The target is a sigma-70 family RNA polymerase sigma factor from Alteromonadaceae, possibly one domain of it. Proteins of this family guide RNA polymerase to promoters. Numbering here is sequential along each chain, not an antibody scheme.

Target sequence: MDELSDELLMKRYANGDFAAFETLYKRNKGGVYRYLLRQLKQQNLAEELFQEVWSAVIDSASNYQQSAKFTTWLYRIARNKVIDQHRHLKVVSTVMADHDQVEIEDSSQDAQDRNDPPNSTSVQNDTPQQAHERAIQAEAITHCLEKLPKHQLDSFLLREESGLSLNDIAQILDVGLEAAKSRLKTAYKNLRSCLNQRDIRLKP

Where does the binder sit? The site is all helix, and it is mixed ground. Tyr13, Phe18, Phe21, Tyr25, Phe50, Trp54 and Ile58 offer greasy, largely aromatic surface. Around them lie polar Gln51 and Ser55, acidic Glu22, Glu47, Glu48 and Asp59, and basic Lys26 and Lys81.

The binder is a nanobody, a single antibody domain that reaches its target mainly through three loops, CDR1, CDR2 and CDR3.

Starting binder: QVQLQESGGGLVQPGGSLRLSCAASGDIFGILAVGWYRQSPGKQRELVATIGRRGRTTHVYSVKGRFTISRENAKNAWYLQMNSLKPEDTGVYYCHALSLSKLSSWGQGTQVTVSS

A model of the two together, with the target as the first chain:
């Protein structure tokens, strides 16, 4: 039964319970990978930083304070690596020509547990047209996320991928609570507007 | 798939030294950390030392100052230098690799026996 908190799993891992790390990783890997991929837009770079985030978790397990919320700590690590990487990308771009953008794909889900869909049947309870429509929706969401300013995208991704409270998100962003609220509200508004312009209807 | 082969175990007198080796092969790209674990008779497998992808090491308190984990990138090999061995260090020593694609891979173990 994997109902232990992330904080308790970290404590168990620090004491040598290796299976606790596997559970902790499986719970959080999807959100962290999607956060990195959408921030960095390059699969190879996102995979490299994804490994570095989990290396930092491994390196820090004996020093982890159980009173700190694991997810807040985890996404602070991830965000710091994104910031460092954007700084490095700025340096590279001053000496290089434009590069091809890496398309954002569902490659992050190849790094997660495989949800073995029933062979085509559950997906294909839908017609081929429904599968095509899902692909169009996924592309539209990716496109609209890319249109967000970085601070709005960061706030949105932290909220959606980590599930952290607004107070925790404000701490990670190093801004006041009202600034975090404003960024998040604007991010949702801009995303909804972008999707509406592409004729994508999202049900709450 | 990562395959791990330990070597270097054996019988040694108290105060002696051994160097364990762990050679990795197969899908070694993406190994984030390698660790040495040991299992004494009647006990659960316990962590001894780890080394991360960037070379950061951790040693459990009972072996600090006596054991040193290290890595040789050119050979895809990791080592545990064990000095000042004590009878309580007796057990089967396992090499473990943590990667995100396979999560964990274990070697078959090498016996270390410390007795007169």
């Amino acid at each position: 039964m994997d109902e232990l908190s992330d904080e308790l799993l970290m404590k168990r891992y620090a004491n040598g319970d290796f299976a606790a790390f596997e559970t902790l990783y499986k719970r959080n890997k999807g959100g962290v990978y999607r956060y990195l991929l959408r921030q960095l837009k390059q699969q190879n770079l996102a995979e490299e930083l994804f490994q570095e985030v989990w290396s930092a978790v491994i390196d820090s397990a004996s020093n982890y304070q159980q009173s700190a919320k694991f997810t807040t700590w985890l996404y602070r690590i991830a965000r710091n690596k994104v910031i460092d990487q954007h700084r490095h990308l700025k340096v590279v771009s001053t000496v290089m020509a434009d590069h091809d953008q890496v398309e954002i794909e569902d490659s992050s889900q190849d790094a997660q547990d495989r949800n073995d869909p029933p062979n085509s049947t559950s997906v294909q309870n839908d017609t081929p047209q429904q599968a095509h429509e899902r692909a169009i929706q996924a592309e539209a969401i990716t496109h609209c996320l890319e249109k967000l300013p970085k601070h709005q995208l960061d706030s949105f991704l932290l909220r959606e991928e980590s599930g952290l409270s607004l107070n925790d998100i404000a701490q990670i962003l190093d801004v006041g609570l009202e600034a975090a609220k404003s960024r998040l509200k604007t991010a949702y508004k801009n995303l909804r507007s972008c999707l509406n312009q592409r004729d994508i209807r999202l049900k709450p | 798939q990562v395959q791990l082969q330990e070597s270097g175990g054996g019988l040694v007198q108290p105060g002696g030294s051994l160097r364990l080796s762990c050679a990795a092969s197969g899908d070694i790209f993406g190994i984030l950390a390698v660790g040495w674990y040991r299992q004494s008779p009647g006990k659960q497998r316990e962590l001894v030392a780890t080394i991360g992808r960037r070379g950061r090491t951790t040693h459990v308190y009972s072996v600090k100052g006596r054991f040193t984990i290290s890595r040789e990138n050119a050979k895809n090999a990791w080592y545990l230098q064990m000095n000042s061995l004590k009878p309580e260090d007796t057990g089967v020593y396992y090499c473990h690799a943590l990667s995100l694609s396979k999560l964990s891979s274990w070697g078959q173990g090498t016996q270390v026996t410390v007795s007169s």

What does it bring? In CDR3, the binder's Leu98, Leu100 and Leu103 cover target Phe21, Tyr25, Phe50 and Trp54, among others. Leu32 in CDR1 meets Gln51, Trp54 and Ile58, while Arg53 and Arg56 in CDR2 reach Gln51 and Asp59. All structures and outcomes below are computed, not measured: each edit's effect is read from a modelled complex. This design is the first baseline.

## Trial 1: L32F, L103I

Can two greasy residues be swapped for other greasy ones? L32F changes the CDR1 leucine that touches the target's Gln51, Trp54 and Ile58. L103I changes the CDR3 leucine resting against Glu22 and Tyr25.

The pair is computed to be strongly unfavorable, and the baseline stays. The model finds no trustworthy placement for the variant, so there are no new contacts to read. Perhaps the changed side-chain shapes fit less well, but the two edits cannot be separated.

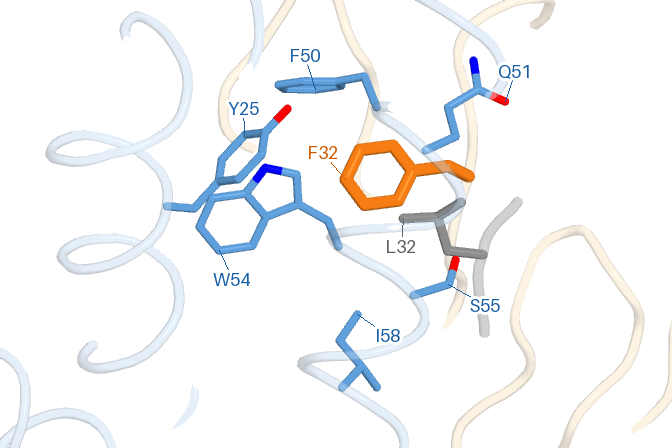
L32F in close-up, with the old side chain gray, the new one orange, and the target's Tyr25, Phe50, Gln51, Trp54, Ser55 and Ile58 blue. The close-ups each come from a single predicted structure, whose polar contacts are dashed; the text follows the consensus of the predictions, so the two can differ.

## Trial 2: F29W, A33E, R56K

What if CDR1 gains a larger aromatic and an acid, while CDR2 trades one basic residue for another? Phe29 makes only marginal contact with target Gln51, and Ala33 is just as marginal at Ile58. Arg56 lies against Asp59.

The trio is predicted to improve binding, and it becomes the baseline. Trp29 now rests on Gln51, Glu33 on Ile58, and the Lys56 side chain hydrogen-bonds to the backbone of Asp59. Gly30 adds a backbone hydrogen bond to Gln51, although Leu32 lets go of that residue. A likely contribution is the tryptophan's larger surface, but the credit belongs to the three together.

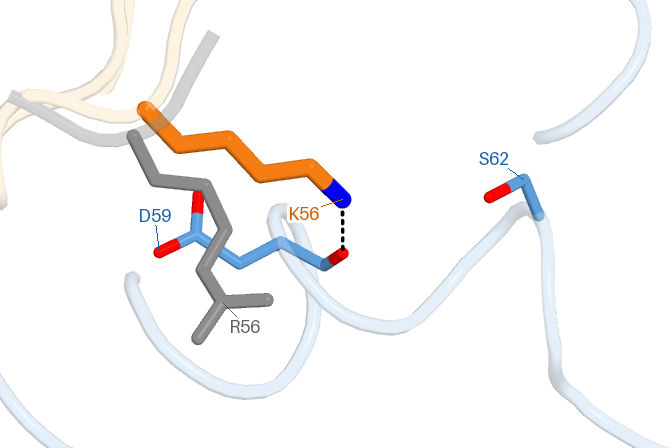
R56K in close-up, with the target's Asp59 and Ser62.

## Trial 3: W29F, G30T, S104N

Does position 29 need tryptophan, or will phenylalanine do? W29F shrinks the ring on Gln51, and G30T alters the glycine whose backbone hydrogen-bonds to that same target residue. In CDR3, S104N replaces a serine touching Phe18.

This combination is strongly disfavored by the calculation, so the baseline holds. No reliable pose emerges to show what the new residues do. Less aromatic surface at 29 may contribute, though any of the three could be at fault.

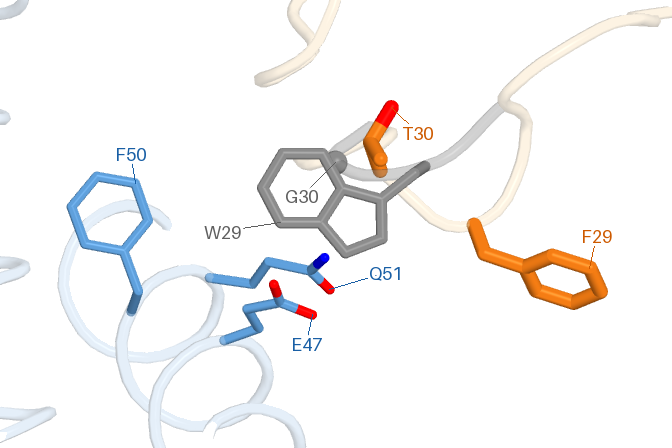
W29F and G30T in close-up, with the target's Glu47, Phe50 and Gln51.

## Trial 4: I28V, W29S, K102E

What happens when residue 29 loses its ring altogether? W29S puts a small polar side chain where tryptophan covers Gln51. I28V in CDR1 and K102E in CDR3 alter residues with no steady contact to the target.

The set is predicted to impair binding, and the baseline is kept. Ser29 hardly reaches Gln51, the Gly30 backbone hydrogen bond disappears, and Arg54 leaves Ser55. Glu33 does gain a hydrogen bond to Tyr13, evidently not enough to compensate. Serine's small size probably explains the lost contact at 29, but not necessarily the whole result.

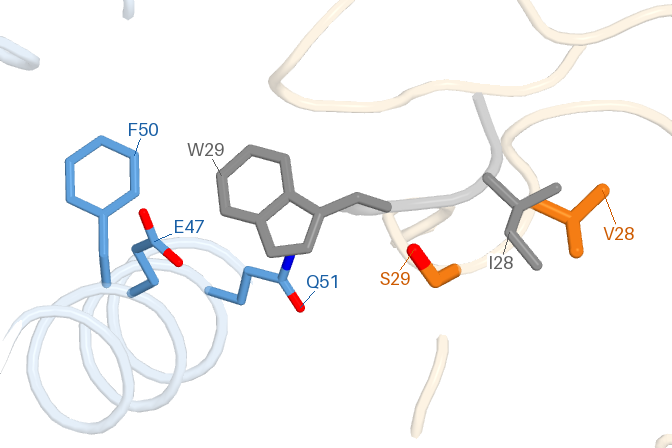
W29S and I28V in close-up, with the target's Glu47, Phe50 and Gln51.

## Trial 5: W29S, E33M, R53K

Is a positive charge at 53 enough, whatever carries it? R53K keeps the charge but replaces an arginine that hydrogen-bonds to Gln51 and also touches Ser55. Alongside it, W29S again removes the ring over Gln51, and E33M turns the acid beside Ile58 into a greasy residue.

The trio is computed to be strongly unfavorable; the baseline does not move. The modelled interface is too uncertain to yield new contacts. Since lysine preserves the charge, charge loss at 53 cannot be the explanation, and the smaller residue at 29 remains one suspect among three.

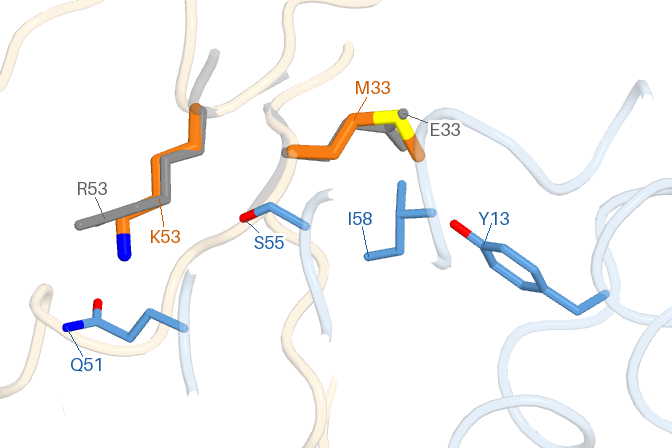
R53K and E33M in close-up, laid onto the earlier design's pose, with the target's Tyr13, Gln51, Ser55 and Ile58.

## Trial 6: W29F, R53I

And if position 53 becomes greasy? R53I removes the arginine that bonds to Gln51 and lies along Ser55, while W29F again trims the ring on Gln51.

Together they are predicted to diminish binding greatly, leaving the baseline in place. Once more the model gives no dependable picture of the new side chains. Isoleucine's side chain cannot hydrogen-bond to Gln51, a plausible cost, but W29F shares the blame.

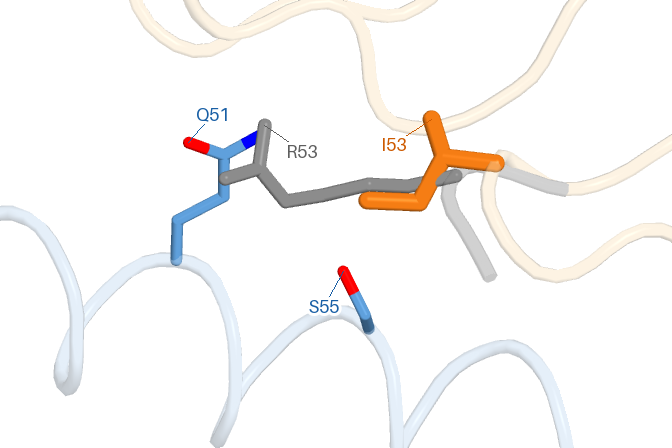
R53I in close-up, with the target's Gln51 and Ser55.

## Trial 7: H96K, L98S, L100V

How much does the greasy core of CDR3 matter? H96K alters the histidine on Phe18. L98S replaces a leucine touching Tyr13, Phe21 and Ile58, and L100V shortens the one set among Tyr25, Phe50, Gln51 and Trp54.

The calculation strongly disfavors this set, and the baseline survives. The predicted complex loses its definition, so no replacement contacts can be named. The likely reason is a loss of greasy surface against a largely aromatic patch, though the trial does not say which edit costs most.

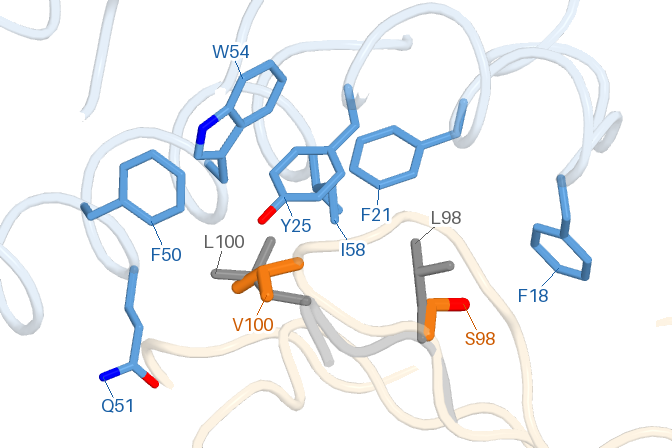
L100V and L98S in close-up, laid onto the earlier design's pose, with the target's Phe18, Phe21, Tyr25, Phe50, Gln51, Trp54 and Ile58.

## Trial 8: L32M, G52T

Could a longer, flexible side chain suit position 32, and could CDR2 use a side chain where it has none? Leu32 touches Trp54 and Ile58. Gly52 makes only slight contact with Asp59.

The pair is predicted to boost binding, and it is carried forward as the new baseline. Met32 spans Gln51, Trp54, Ser55 and Ile58, while Thr52 hydrogen-bonds to Asp59. Arg53 gains a hydrogen bond to Ser55, and the Leu100 backbone gains one to Tyr25; Glu33 gives up its contact with Ile58. Threonine's hydroxyl offers polar chemistry that glycine lacks, a probable help, but the edits are not tested apart.

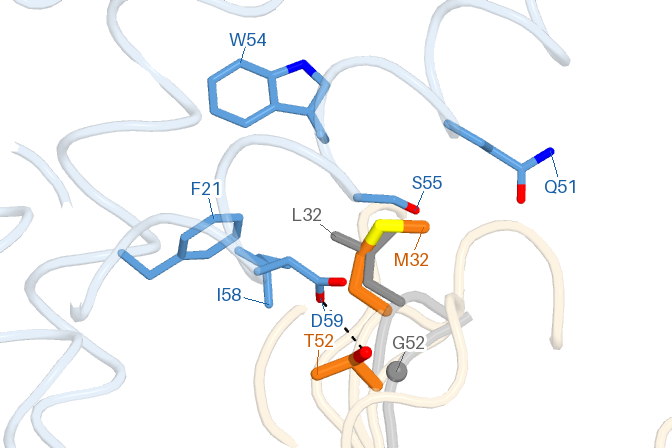
L32M and G52T in close-up, with the target's Phe21, Gln51, Trp54, Ser55, Ile58 and Asp59.

## Trial 9: W29Y, E33D

Will a different aromatic serve at 29, and a shorter acid at 33? In the current baseline, Trp29 covers Glu47, Phe50 and Gln51, and Glu33 hydrogen-bonds to Tyr13.

The answer is strongly unfavorable by computation, so the baseline remains. Asp33 keeps the bond to Tyr13 and adds contacts with Phe18 and Ile58, yet Tyr29 holds nothing steadily. The Gly30 backbone bond to Gln51 and the Arg53 bond to Ser55 also vanish. Tyrosine's smaller ring system may cover too little here, although the pair is judged as one.

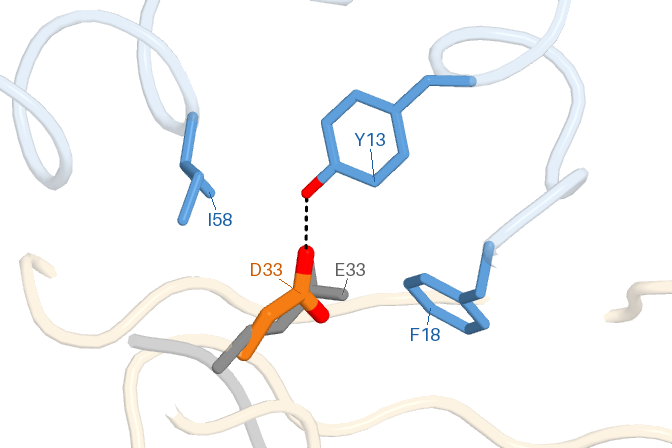
E33D in close-up, with the target's Tyr13, Phe18 and Ile58.

## Trial 10: W29F, M32L, R54L

Arg54 sits near a like charge, the target's Lys81. Does replacing it with a neutral residue help? R54L does so at a position that also touches Ser55, Ala56 and Asp59. W29F trims the ring over Glu47, Phe50 and Gln51, and M32L brings back leucine against Gln51, Trp54, Ser55 and Ile58.

This trio is predicted to impair binding severely, and the baseline is unchanged. Phe29 keeps only Gln51, Leu32 loses Gln51, and Leu54 loses Ala56. Backbone hydrogen bonds from Gly30 and Leu100 go too. Smaller contact surface at 29 is a reasonable inference; relief from Lys81, if any, does not rescue the set.

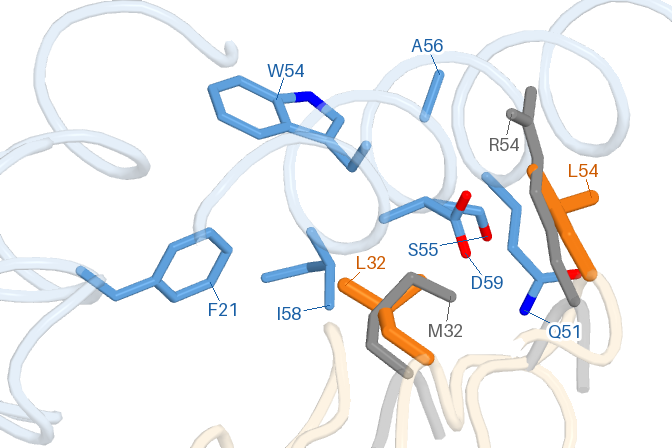
M32L and R54L in close-up, with the target's Phe21, Gln51, Trp54, Ser55, Ala56, Ile58 and Asp59.

## Trial 11: L103V, S104P

Can the end of CDR3 be made smaller at one position and more rigid at the next? Leu103 rests on Glu22 and Tyr25, while Ser104 only grazes Phe18.

Both edits together are strongly disfavored by the calculation, and the baseline stands. Val103 has no steady partner, though Pro104 finds Glu22. Glu33 picks up contacts with Tyr13 and Phe18, but Trp29 loses Phe50 and Met32 loses Trp54. Valine's shorter side chain plausibly explains the gap at 103; the role of proline stays open.

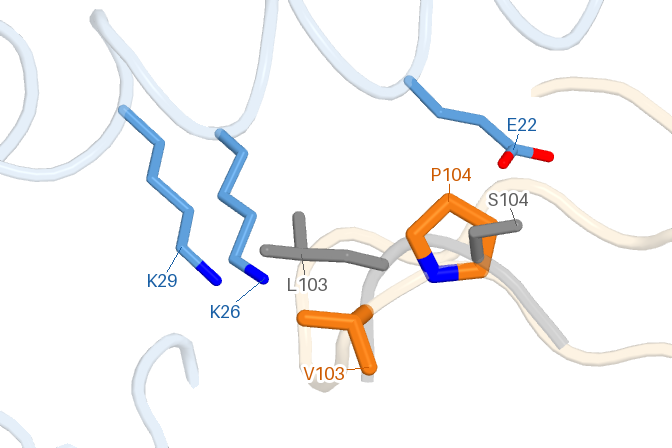
L103V and S104P in close-up, the old binder laid onto the new pose, with the target's Glu22, Lys26 and Lys29.

## Trial 12: I28V, V34A, L103Y

If smaller is one option at 103, what about larger and aromatic? L103Y replaces the leucine on Glu22 and Tyr25. I28V and V34A, both in CDR1, trim residues that do not steadily touch the target.

The set is computed to be unfavorable, and the baseline is retained. Tyr103 keeps both partners and adds Lys26, and Leu98 gains Phe18. Against that, Leu100 loses its backbone hydrogen bond to Tyr25. The contacts alone do not account for the result.

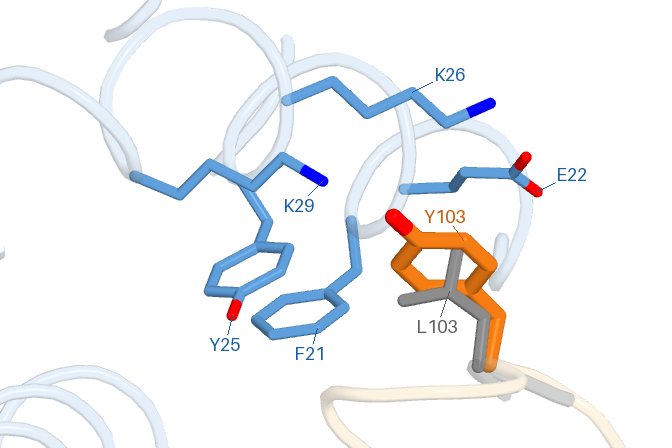
L103Y in close-up, with the target's Phe21, Glu22, Tyr25, Lys26 and Lys29.

## Trial 13: W29F, M32L

Remember the earlier trio that included R54L. What happens if Arg54 is left alone? W29F and M32L return by themselves, at the tryptophan on Glu47, Phe50 and Gln51 and the methionine on Gln51, Trp54, Ser55 and Ile58.

The pair is predicted to diminish binding greatly, so the baseline keeps its place. Phe29 retains only Gln51, and Leu32 only Trp54 and Ile58. The bonds from Gly30, Arg53 and Leu100 noted earlier are lost again. Reduced side-chain reach at these two positions is the likely reason. R54L is therefore not needed for a large drop, though the shares of 29 and 32 remain unknown.

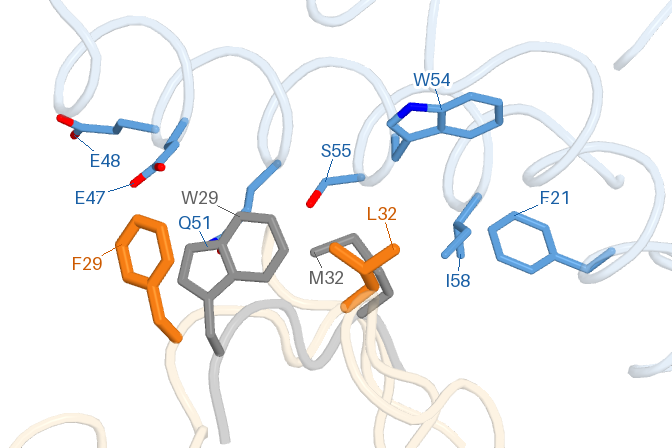
M32L and W29F in close-up, with the target's Phe21, Glu47, Glu48, Gln51, Trp54, Ser55 and Ile58.

## Trial 14: L98Y, L100G

Can an aromatic at 98 make up for an empty place at 100? L98Y changes the leucine on Tyr13 and Phe21. L100G removes the side chain resting on Tyr25, Phe50, Gln51 and Trp54, from a residue whose backbone also bonds to Tyr25.

The exchange is computed to be strongly unfavorable; the baseline carries on. No firm arrangement of the variant appears. Glycine offers no side chain to cover the greasy patch, a likely cost, but L98Y is not cleared.

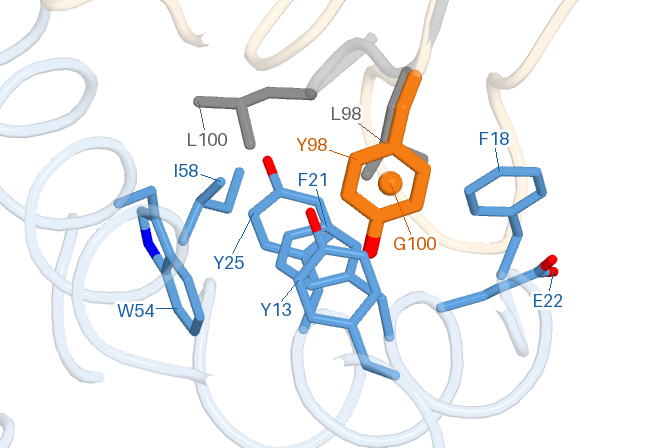
L100G and L98Y in close-up, laid onto the earlier design's pose, with the target's Tyr13, Phe18, Phe21, Glu22, Tyr25, Trp54 and Ile58.

## Trial 15: R53N, R54L, L103F

What if both CDR2 arginines lose their charge? Arg53 forms a salt bridge with Glu48, touches Gln51 and hydrogen-bonds to Ser55. Arg54 lies on Ser55, Ala56 and Asp59, near Lys81. R53N and R54L replace them, while L103F enlarges the leucine on Glu22 and Tyr25.

The trio is strongly disfavored by the calculation, and the baseline persists. Asn53 keeps the bond to Ser55 but not the salt bridge, as expected for a neutral residue. Phe103 even adds Phe21, yet the backbone bonds from Gly30 and Leu100 are gone. Losing the charge pair with Glu48 may matter, without being shown to decide the outcome.

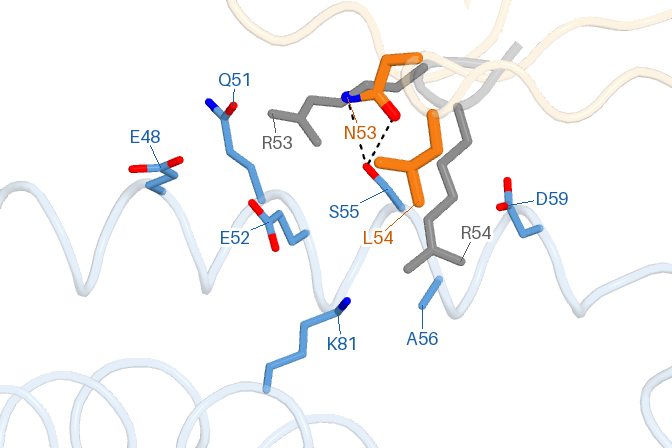
R54L and R53N in close-up, with the target's Glu48, Gln51, Glu52, Ser55, Ala56, Asp59 and Lys81.

## Trial 16: W29Y, T52N, L100D

Would a negative charge be tolerated at the center of CDR3? L100D puts one where leucine meets Tyr25, Phe50, Gln51 and Trp54. W29Y alters the ring on Glu47, Phe50 and Gln51, and T52N the threonine bonded to Asp59.

The set is predicted to impair binding severely, and the baseline is untouched. The modelled pose is not firm enough to assign new contacts. A charged side chain suits greasy, aromatic surroundings poorly, which probably counts against L100D, but three edits share the result.

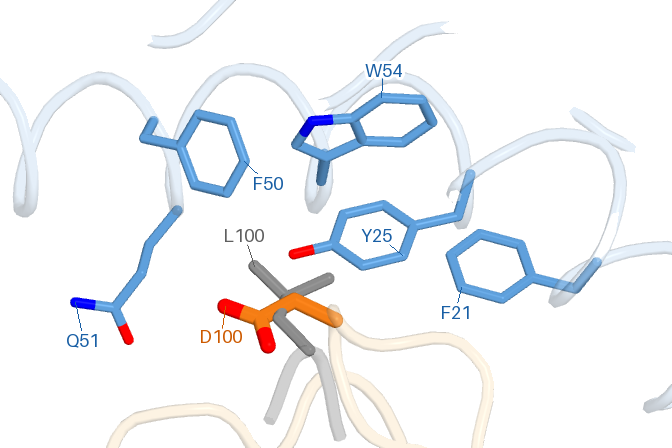
L100D in close-up, laid onto the earlier design's pose, with the target's Phe21, Tyr25, Phe50, Gln51 and Trp54.

## Trial 17: R53S, L100K

And a positive charge at that same place? L100K swaps the leucine among Tyr25, Phe50, Gln51 and Trp54 for lysine. R53S shortens the arginine that pairs with Glu48 and bonds to Ser55.

Both together are computed to be strongly unfavorable, and the baseline stays as it is. The prediction offers no trustworthy contacts for either new residue. Lysine's charge is likely unwelcome against the greasy patch, while serine cannot supply arginine's charge to Glu48; the two costs cannot be weighed apart.

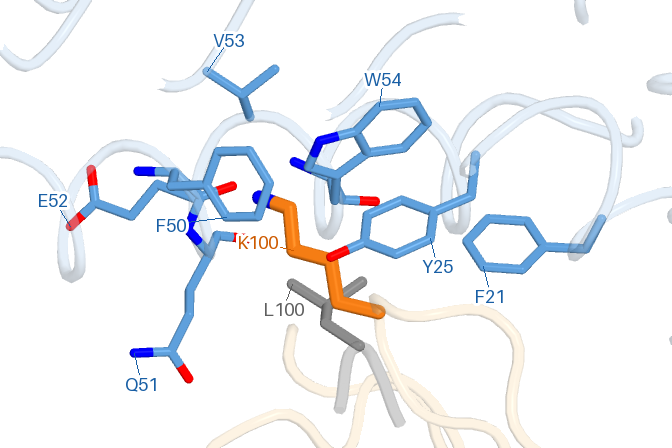
L100K in close-up, laid onto the earlier design's pose, with the target's Phe21, Tyr25, Phe50, Gln51, Glu52, Val53 and Trp54.

## What this target wants

Which design stands at the end? It is the one from trial 8, carrying F29W, L32M, A33E, G52T and R56K relative to the start. It is predicted to bind far better than the starting design, with moderate confidence in its modelled interface.

Final binder: QVQLQESGGGLVQPGGSLRLSCAASGDIWGIMEVGWYRQSPGKQRELVATITRRGKTTHVYSVKGRFTISRENAKNAWYLQMNSLKPEDTGVYYCHALSLSKLSSWGQGTQVTVSS

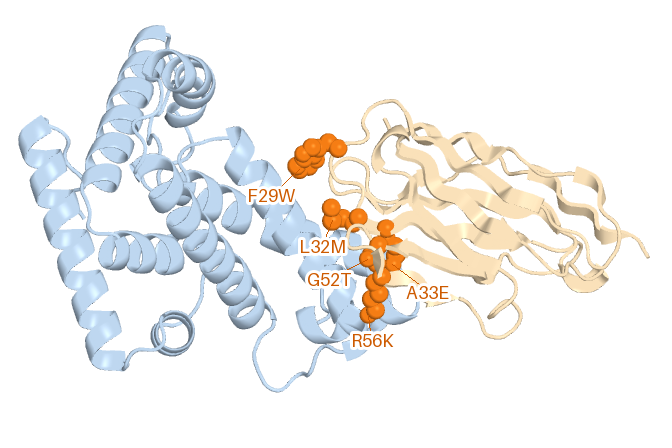
The whole final complex, with the target pale blue, the binder pale orange, and the side chains that differ from the start as orange spheres.

What do the predictions favor? In CDR3, they favor leucine at 98, 100 and 103 against the target's greasy and aromatic surface. Position 100 gives the most consistent picture: shortening it, emptying it or charging it always accompanies a large predicted loss. At 103, neither smaller nor larger greasy or aromatic replacements help, even when they add contacts.

In CDR1, the favored residues are a broad tryptophan at 29, a flexible methionine at 32 and an acid at 33 that can bond to Tyr13. Phenylalanine, tyrosine and serine at 29 all appear in losing sets.

In CDR2, the predictions favor side chains that answer the site's acids and polar groups: threonine at 52 and lysine at 56 for Asp59, and arginine at 53 for Glu48, Gln51 and Ser55. Lysine, isoleucine, asparagine and serine at 53 all fare badly in company. Arginine at 54 is best kept for now, despite nearby Lys81, since replacing it has not helped.

What should a designer avoid? Chiefly, charge or missing bulk at 100, a smaller residue at 29, and the assumption that more contacts mean a better design. How firm is all this? Every trial combines edits, so these are preferences drawn from patterns, not proven effects of single residues.